# Fitting a helix to a mycobacterial DUF732 protein

How does a small binder meet a surface where positively charged arginines lie close to aromatic and aliphatic side chains? Burying a greasy group is usually favorable, but stripping water from a charge is costly, and one interface has to manage both. That is the problem posed by this largely helical site on a DUF732 domain-containing protein from Mycobacterium.

Target sequence: MFRTLTLTSGLAVAGVCLAAPASPDHAGYLARLDRNHVSYVSQPDAVHWGASACDELRNGADVPAVVSTLKNNGGFTTRDAGAIIGAATSELCPDQHQTAMQWAYGQTAS

The starting design, a 63-residue minibinder: SEEKRQKIANEQIIILNVLLAQAEKEIKKEKKKGPGNKEARKIIKILRAIKSNYKEKIAFLRQ

Predicted complex (target, then binder):
């Protein structure tokens, strides 16, 4: 169910309301969130939480810990937290992509 | 391109594994209610079906 958050100006104004154009990394990240139907308050807020996820991973947090932060502090659902981590490690912090994939493969093996 | 297809597939694999991990946590929570709890058994059965579906999708995406 897409609530009003999907209708928040992020899609309708596609970066037009930003003071400056989003960087290519931010635009790719937001496009991935939109394709995965992530509900977010605003594009700057979504970018903030993607960058936060990257910082936590760089500091050694595992994926479940980052999911908890996104849910508890960012107000995201579990599914949307997963989509943020996937999009962020693809577009904002590709150096952490192997960390996320190694965790994912470990979950599937069990 | 093939690289872009693989990046999209990897993104979906991360999402599905996050959902799998949560389903496992919920199953453990329901099991703590004891084997005599009928509602918990129904919830566990549903969660296992959901996990099975996620695992099938992950296997498909890895091909």
């Amino acid at each position: 169910m897409f609530r009003t958050l999907t209708l928040t100006s992020g899609l309708a104004v596609a970066g037009v309301c930003l003071a400056a154009p989003a960087s290519p990394d931010h635009a790719g990240y937001l496009a991935r969130l939109d394709r995965n139907h992530v509900s977010y308050v605003s594009q700057p807020d979504a970018v903030h939480w993607g960058a936060s996820a990257c910082d936590e991973l760089r500091n050694g947090a595992d994926v479940p810990a980052v999911v908890s932060t996104l849910k508890n502090n960012g107000g995201f659902t579990t599914r949307d937290a997963g989509a943020i981590i996937g999009a962020a490690t693809s577009e904002l912090c590709p150096d952490q992509h192997q960390t996320a994939m190694q965790w994912a493969y470990g979950q599937t093996a069990s | 391109s093939e690289e872009k297809r693989q990046k999209i597939a990897n993104e979906q694999i991360i999402i599905l594994n996050v959902l799998l991990a949560q389903a496992e946590k919920e199953i453990k929570k329901e099991k703590k209610k004891g084997p005599g709890n009928k509602e918990a058994r129904k919830i566990i059965k549903i969660l296992r079906a959901i996990k099975s579906n996620y695992k099938e999708k992950i296997a498909f995406l890895r091909q």

Every structure and binding outcome described here comes from computational prediction, with nothing measured in the lab. Each variant adds one mutation to the incumbent, the best design so far, and is compared with it. All the mutations lie in the binder's first helix.

## Facing the target's arginines

The first mutation is Lys4→Glu, near the binder's N-terminus. The starting design has no reliable placement on the target, so Lys4 has no contacts to describe. The variant is predicted to bind far better, and it becomes the incumbent. Glu4 forms salt bridges with the target's Arg32 and Arg35, which suggests that reversing the charge turns repulsion into attraction.

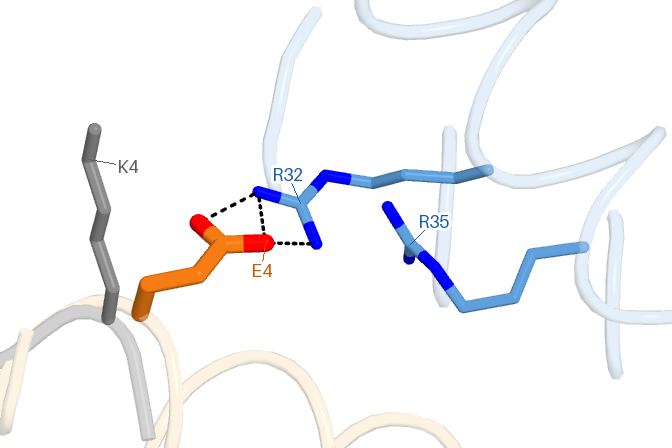
Lys4→Glu beside target Arg32 and Arg35, with the old side chain in gray, the new one in orange and target residues in blue. Only one of the repeated predictions is pictured each time, with dashes for its possible hydrogen bonds; some don't hold up in repeat predictions, and the text doesn't count them.

Two turns along comes Glu11→Pro. Glu11 makes salt bridges with target Arg32 and Arg35, hydrogen-bonds to Ser90, and rests against Arg32 and Gly86. With proline, the design is predicted to bind far worse and no longer docks convincingly. Proline cannot replace the carboxylate and also tends to disrupt helices, so either effect could be responsible.

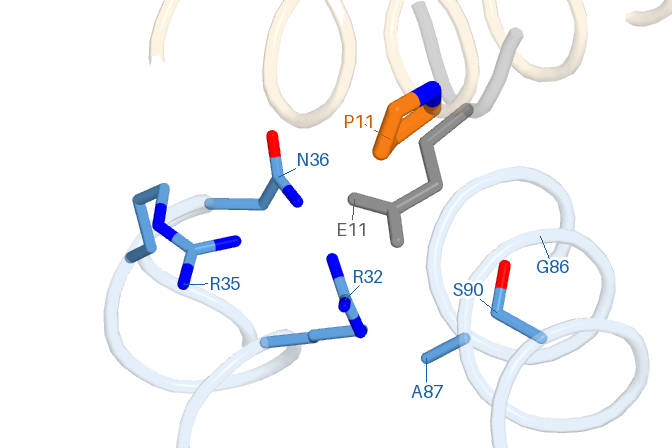
Glu11→Pro, overlaid on the earlier design's pose, near target Arg32, Arg35, Gly86 and Ser90.

Lys7→Arg changes a residue that lies against target Arg32, one positive charge beside another. This variant is predicted to bind worse, so Lys7 stays. Arg7 gains a salt bridge to target Glu91 and a hydrogen bond to the Ser90 backbone, but remains close to Arg32, while binder Leu19 loses touch with target Thr78. These mixed changes do not clearly explain the result.

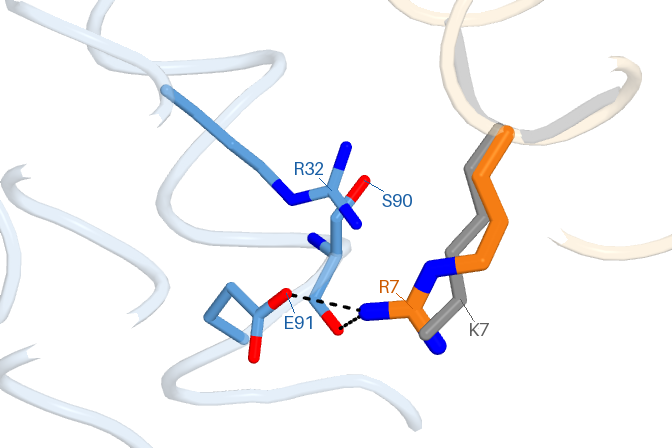
Lys7→Arg with target Arg32, Ser90 and Glu91.

## The nonpolar patch and the histidine edge

Val18→Ser alters a side chain nestled among the target's Val67, Thr78, Gly82 and Trp103. The serine variant is predicted to bind far worse, and its position on the target becomes uncertain. A small hydroxyl-bearing side chain is probably a poor substitute for valine's branched hydrocarbon in these mostly nonpolar surroundings.

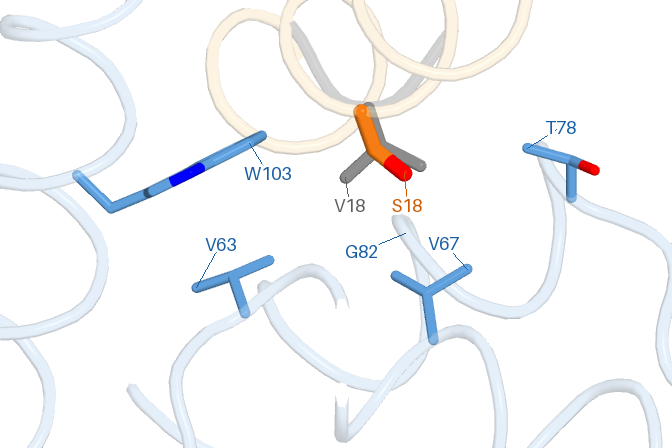
Val18→Ser, overlaid on the earlier design's pose, among target Val63, Val67, Thr78, Gly82 and Trp103.

Binder Asn10 leans on target His97 and Met101, and Asn10→Asp gives it a negative charge with almost no change in shape. The result is predicted to bind better, making the design with Glu4 and Asp10 the incumbent. Asp10 keeps both neighbors and adds a hydrogen bond to His97. A carboxylate is a stronger acceptor than an amide, which may account for the gain even though binder Leu19 loses contact with target Thr78.

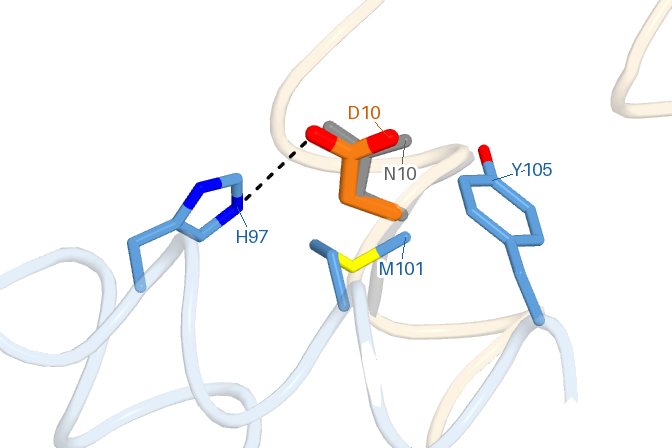
Asn10→Asp with target His97, Met101 and Tyr105.

## Along the helix's contact face

Lys7→Arg now appears alongside Asp10, with the original lysine still lying against target Arg32. This time the variant is predicted to bind about as well as the incumbent, which stays in place. Arg7 again hydrogen-bonds to the target's Ser90 backbone, though without the Glu91 salt bridge. Arginine helps in neither background, perhaps because it leaves a positive charge next to Arg32.

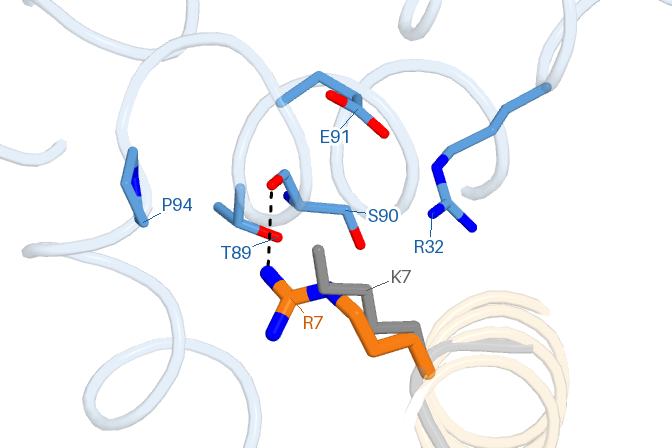
Lys7→Arg with target Arg32, Thr89, Ser90, Glu91 and Pro94.

Val18→Ser is also repeated on the Asp10 design, where the valine still meets target Val67, Thr78, Gly82 and Trp103. Once more the variant is predicted to bind far worse. The binder shifts, Ser18 finds no lasting partner, and binder Ile14 comes away from target Gly86. Both serine variants point to Val18 as an anchor that helps position the helix.

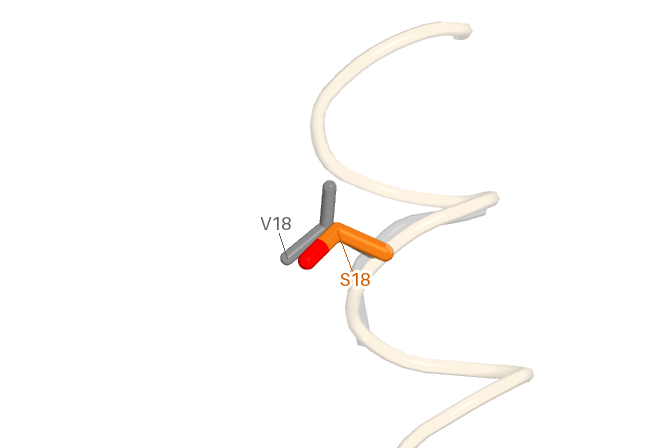
Val18→Ser, with the old binder overlaid on the new pose and no target residue near enough to draw.

Ile14→Val removes one carbon from a side chain that touches target Gly86 and Met101. The trimmed design is predicted to bind worse. Val14 keeps Gly86 and picks up Ile85 but no longer reaches Met101, so isoleucine's extra length seems useful for spanning this part of the target.

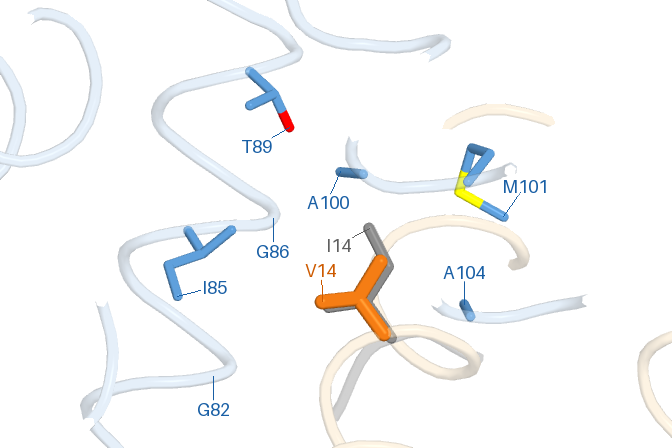
Ile14→Val among target residues including Ile85, Gly86 and Met101.

Glu11→Arg reverses the charge of the residue that pairs with target Arg32 and Arg35 and hydrogen-bonds to Ser90. Predicted binding is far worse, with no dependable arrangement of the complex. Arginine is comfortable in helices, so the likely cause is electrostatic: a positive side chain replaces an acid beside the target's arginines. Like the proline variant, this one lacks the carboxylate that those interactions use.

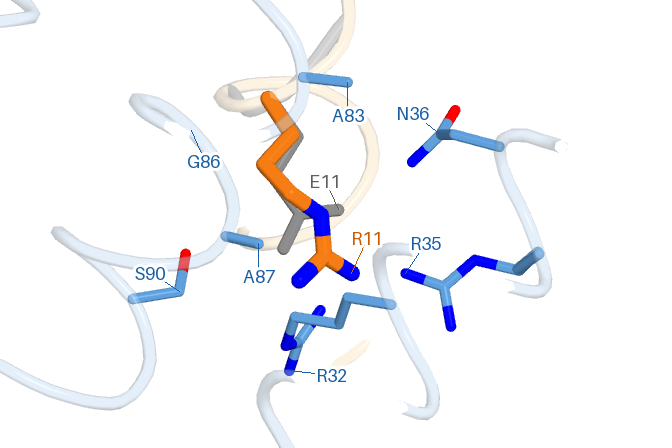
Glu11→Arg, overlaid on the earlier design's pose, near target Arg32, Arg35, Asn36 and Ser90.

## The flanks of the interface

Gln12→Leu replaces an amide that hydrogen-bonds to target Asn36. Predicted binding is essentially unchanged, and Gln12 is retained. Leucine only grazes Asn36 and cannot make the side-chain hydrogen bond. That bond may be worth little because water can satisfy the same groups.

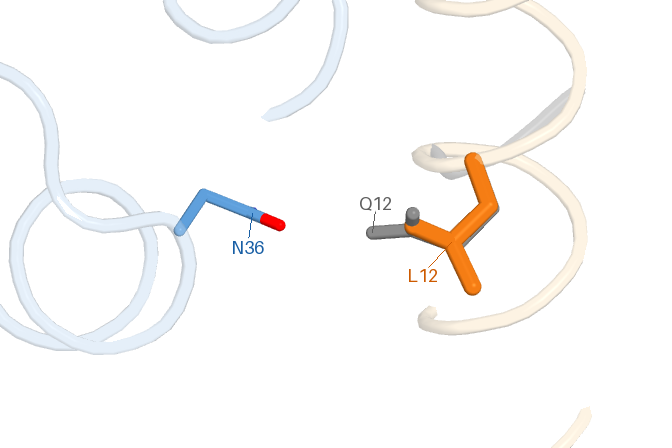
Gln12→Leu beside target Asn36.

On the other flank, Ile13→Arg changes a residue that sits against target Met101 and Tyr105. This design is predicted to bind far worse. Arg13 makes only glancing contact with Met101, Ala104 and Tyr105, and probably trades useful nonpolar packing for a charge with no partner. New contacts elsewhere, from binder Ile14 to target Ile85 and binder Ile58 to target Thr108, evidently do not compensate.

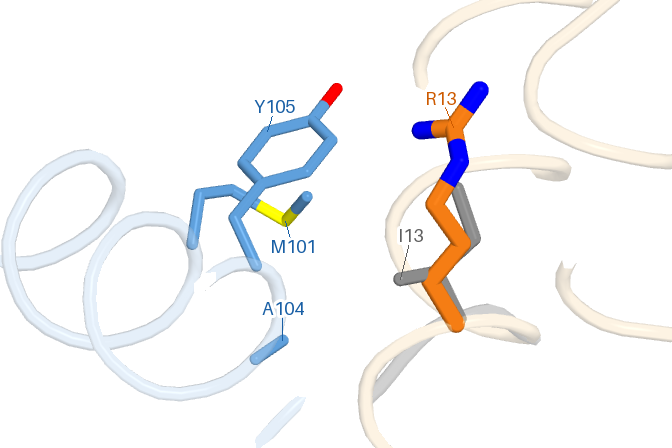
Ile13→Arg with target Met101, Ala104 and Tyr105.

Farther along the helix, Gln22 rests on target Thr78, and Gln22→Tyr puts an aromatic ring there. The variant is predicted to bind much like the incumbent and is not carried forward. Tyr22 touches the same threonine, as binder Leu19 now does again. The ring finds no additional partner, which may be why its bulk adds little.

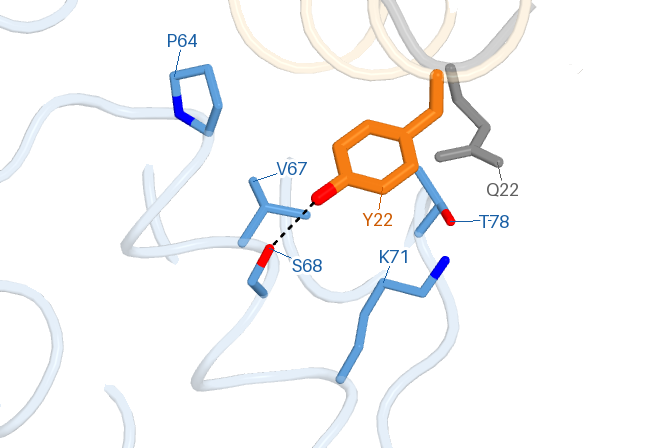
Gln22→Tyr near target Val67, Lys71 and Thr78.

## Against the target's last helix

Binder Asn17 contacts target Trp103 and Ala104 and hydrogen-bonds to the Ala104 backbone. With Asn17→Arg, the design is predicted to bind about the same, so the incumbent stands. Arg17 keeps both neighbors but drops the hydrogen bond, and binder Ile14 loses contact with target Gly86. The hydrocarbon stem of arginine may supply enough packing to break even.

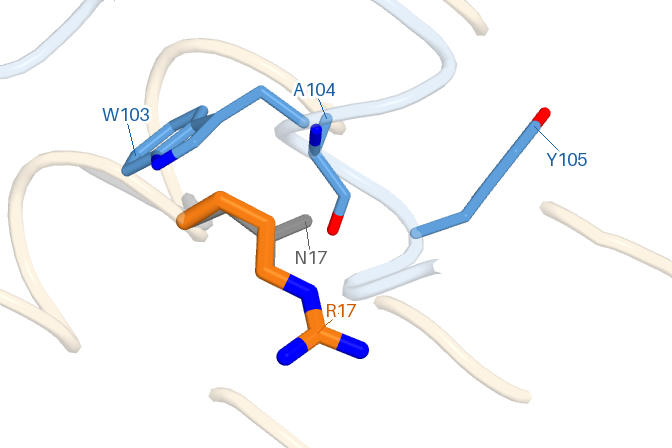
Asn17→Arg with target Trp103, Ala104 and Tyr105.

Asn17→Ala cuts the same residue, with its contacts to target Trp103 and Ala104, down to a methyl group. This variant is predicted to bind better, and Ala17 joins Glu4 and Asp10 in the incumbent. Alanine gives up the hydrogen bond but fits against Trp103, Ala104 and Gln107. Elsewhere, binder Ile14 gains contact with target Ile85 and binder Leu20 with target Gln107, while Glu4 regains its salt bridge to target Arg35. A small, helix-favoring residue plausibly lets the whole helix seat more closely than asparagine or arginine allows.

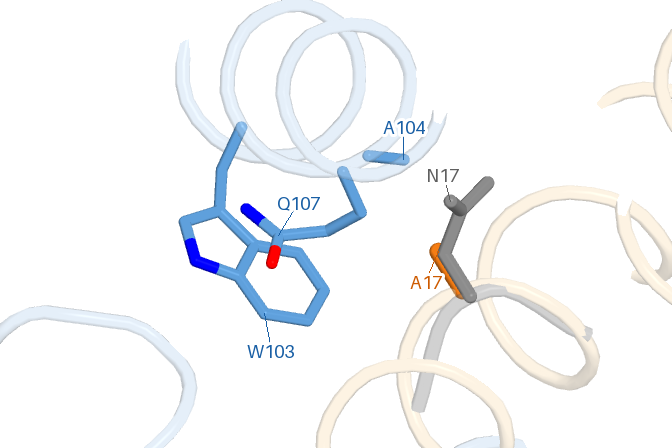
Asn17→Ala with target Trp103, Ala104 and Gln107.

Ile13→Thr puts a smaller, more polar residue where isoleucine meets target Met101 and Tyr105. There is no real change in predicted binding, and Ile13 remains. Thr13 preserves both contacts, and binder Ile58 also reaches Tyr105. Threonine shares isoleucine's branching at the beta carbon, which may let it keep the fit that arginine loses.

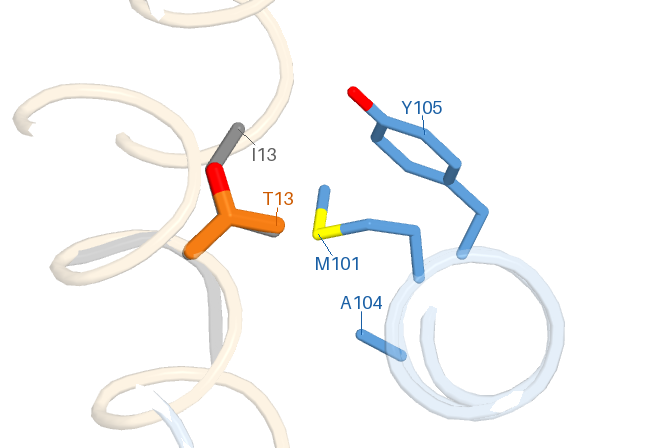
Ile13→Thr with target Met101, Ala104 and Tyr105.

## Beside the target's Asn36

Gln12→Ile places a branched hydrocarbon where glutamine hydrogen-bonds to target Asn36. The variant is predicted to bind neither better nor worse, leaving the incumbent as it is. Ile12 has no persistent contact with the target. Together with the leucine result, this suggests that position 12 contributes little.

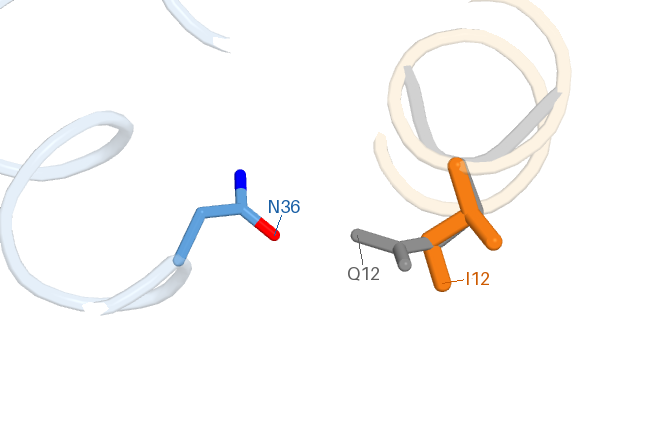
Gln12→Ile beside target Asn36.

## The whole interface

The best design in the series carries Lys4→Glu, Asn10→Asp and Asn17→Ala. It is predicted to bind far better than the start, and its interface is modelled with confidence.

Final sequence: SEEERQKIADEQIIILAVLLAQAEKEIKKEKKKGPGNKEARKIIKILRAIKSNYKEKIAFLRQ

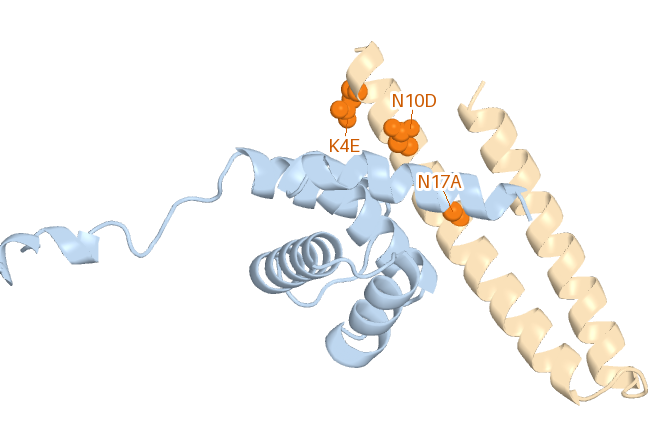
The final complex, with the target in pale blue, the binder in pale orange and the side chains that differ from the start as orange spheres.

The predictions favor a helix that presents acids near its beginning and compact nonpolar side chains farther along. Glutamates at binder positions 4 and 11 meet the target's Arg32 and Arg35, and aspartate at 10 suits target His97. Isoleucine at 14 spans the target surface from Gly86 to Met101, while valine at 18 and a small alanine at 17 fit around target Trp103. Position 13 accepts isoleucine or threonine against target Met101 and Tyr105, and positions 12 and 22 tolerate the replacements tried.

The same predictions argue against positive charge at binder positions 4, 11 or 13, proline at 11, shortening 14 to valine, and serine at 18. Arginine at 7 offers no advantage over lysine.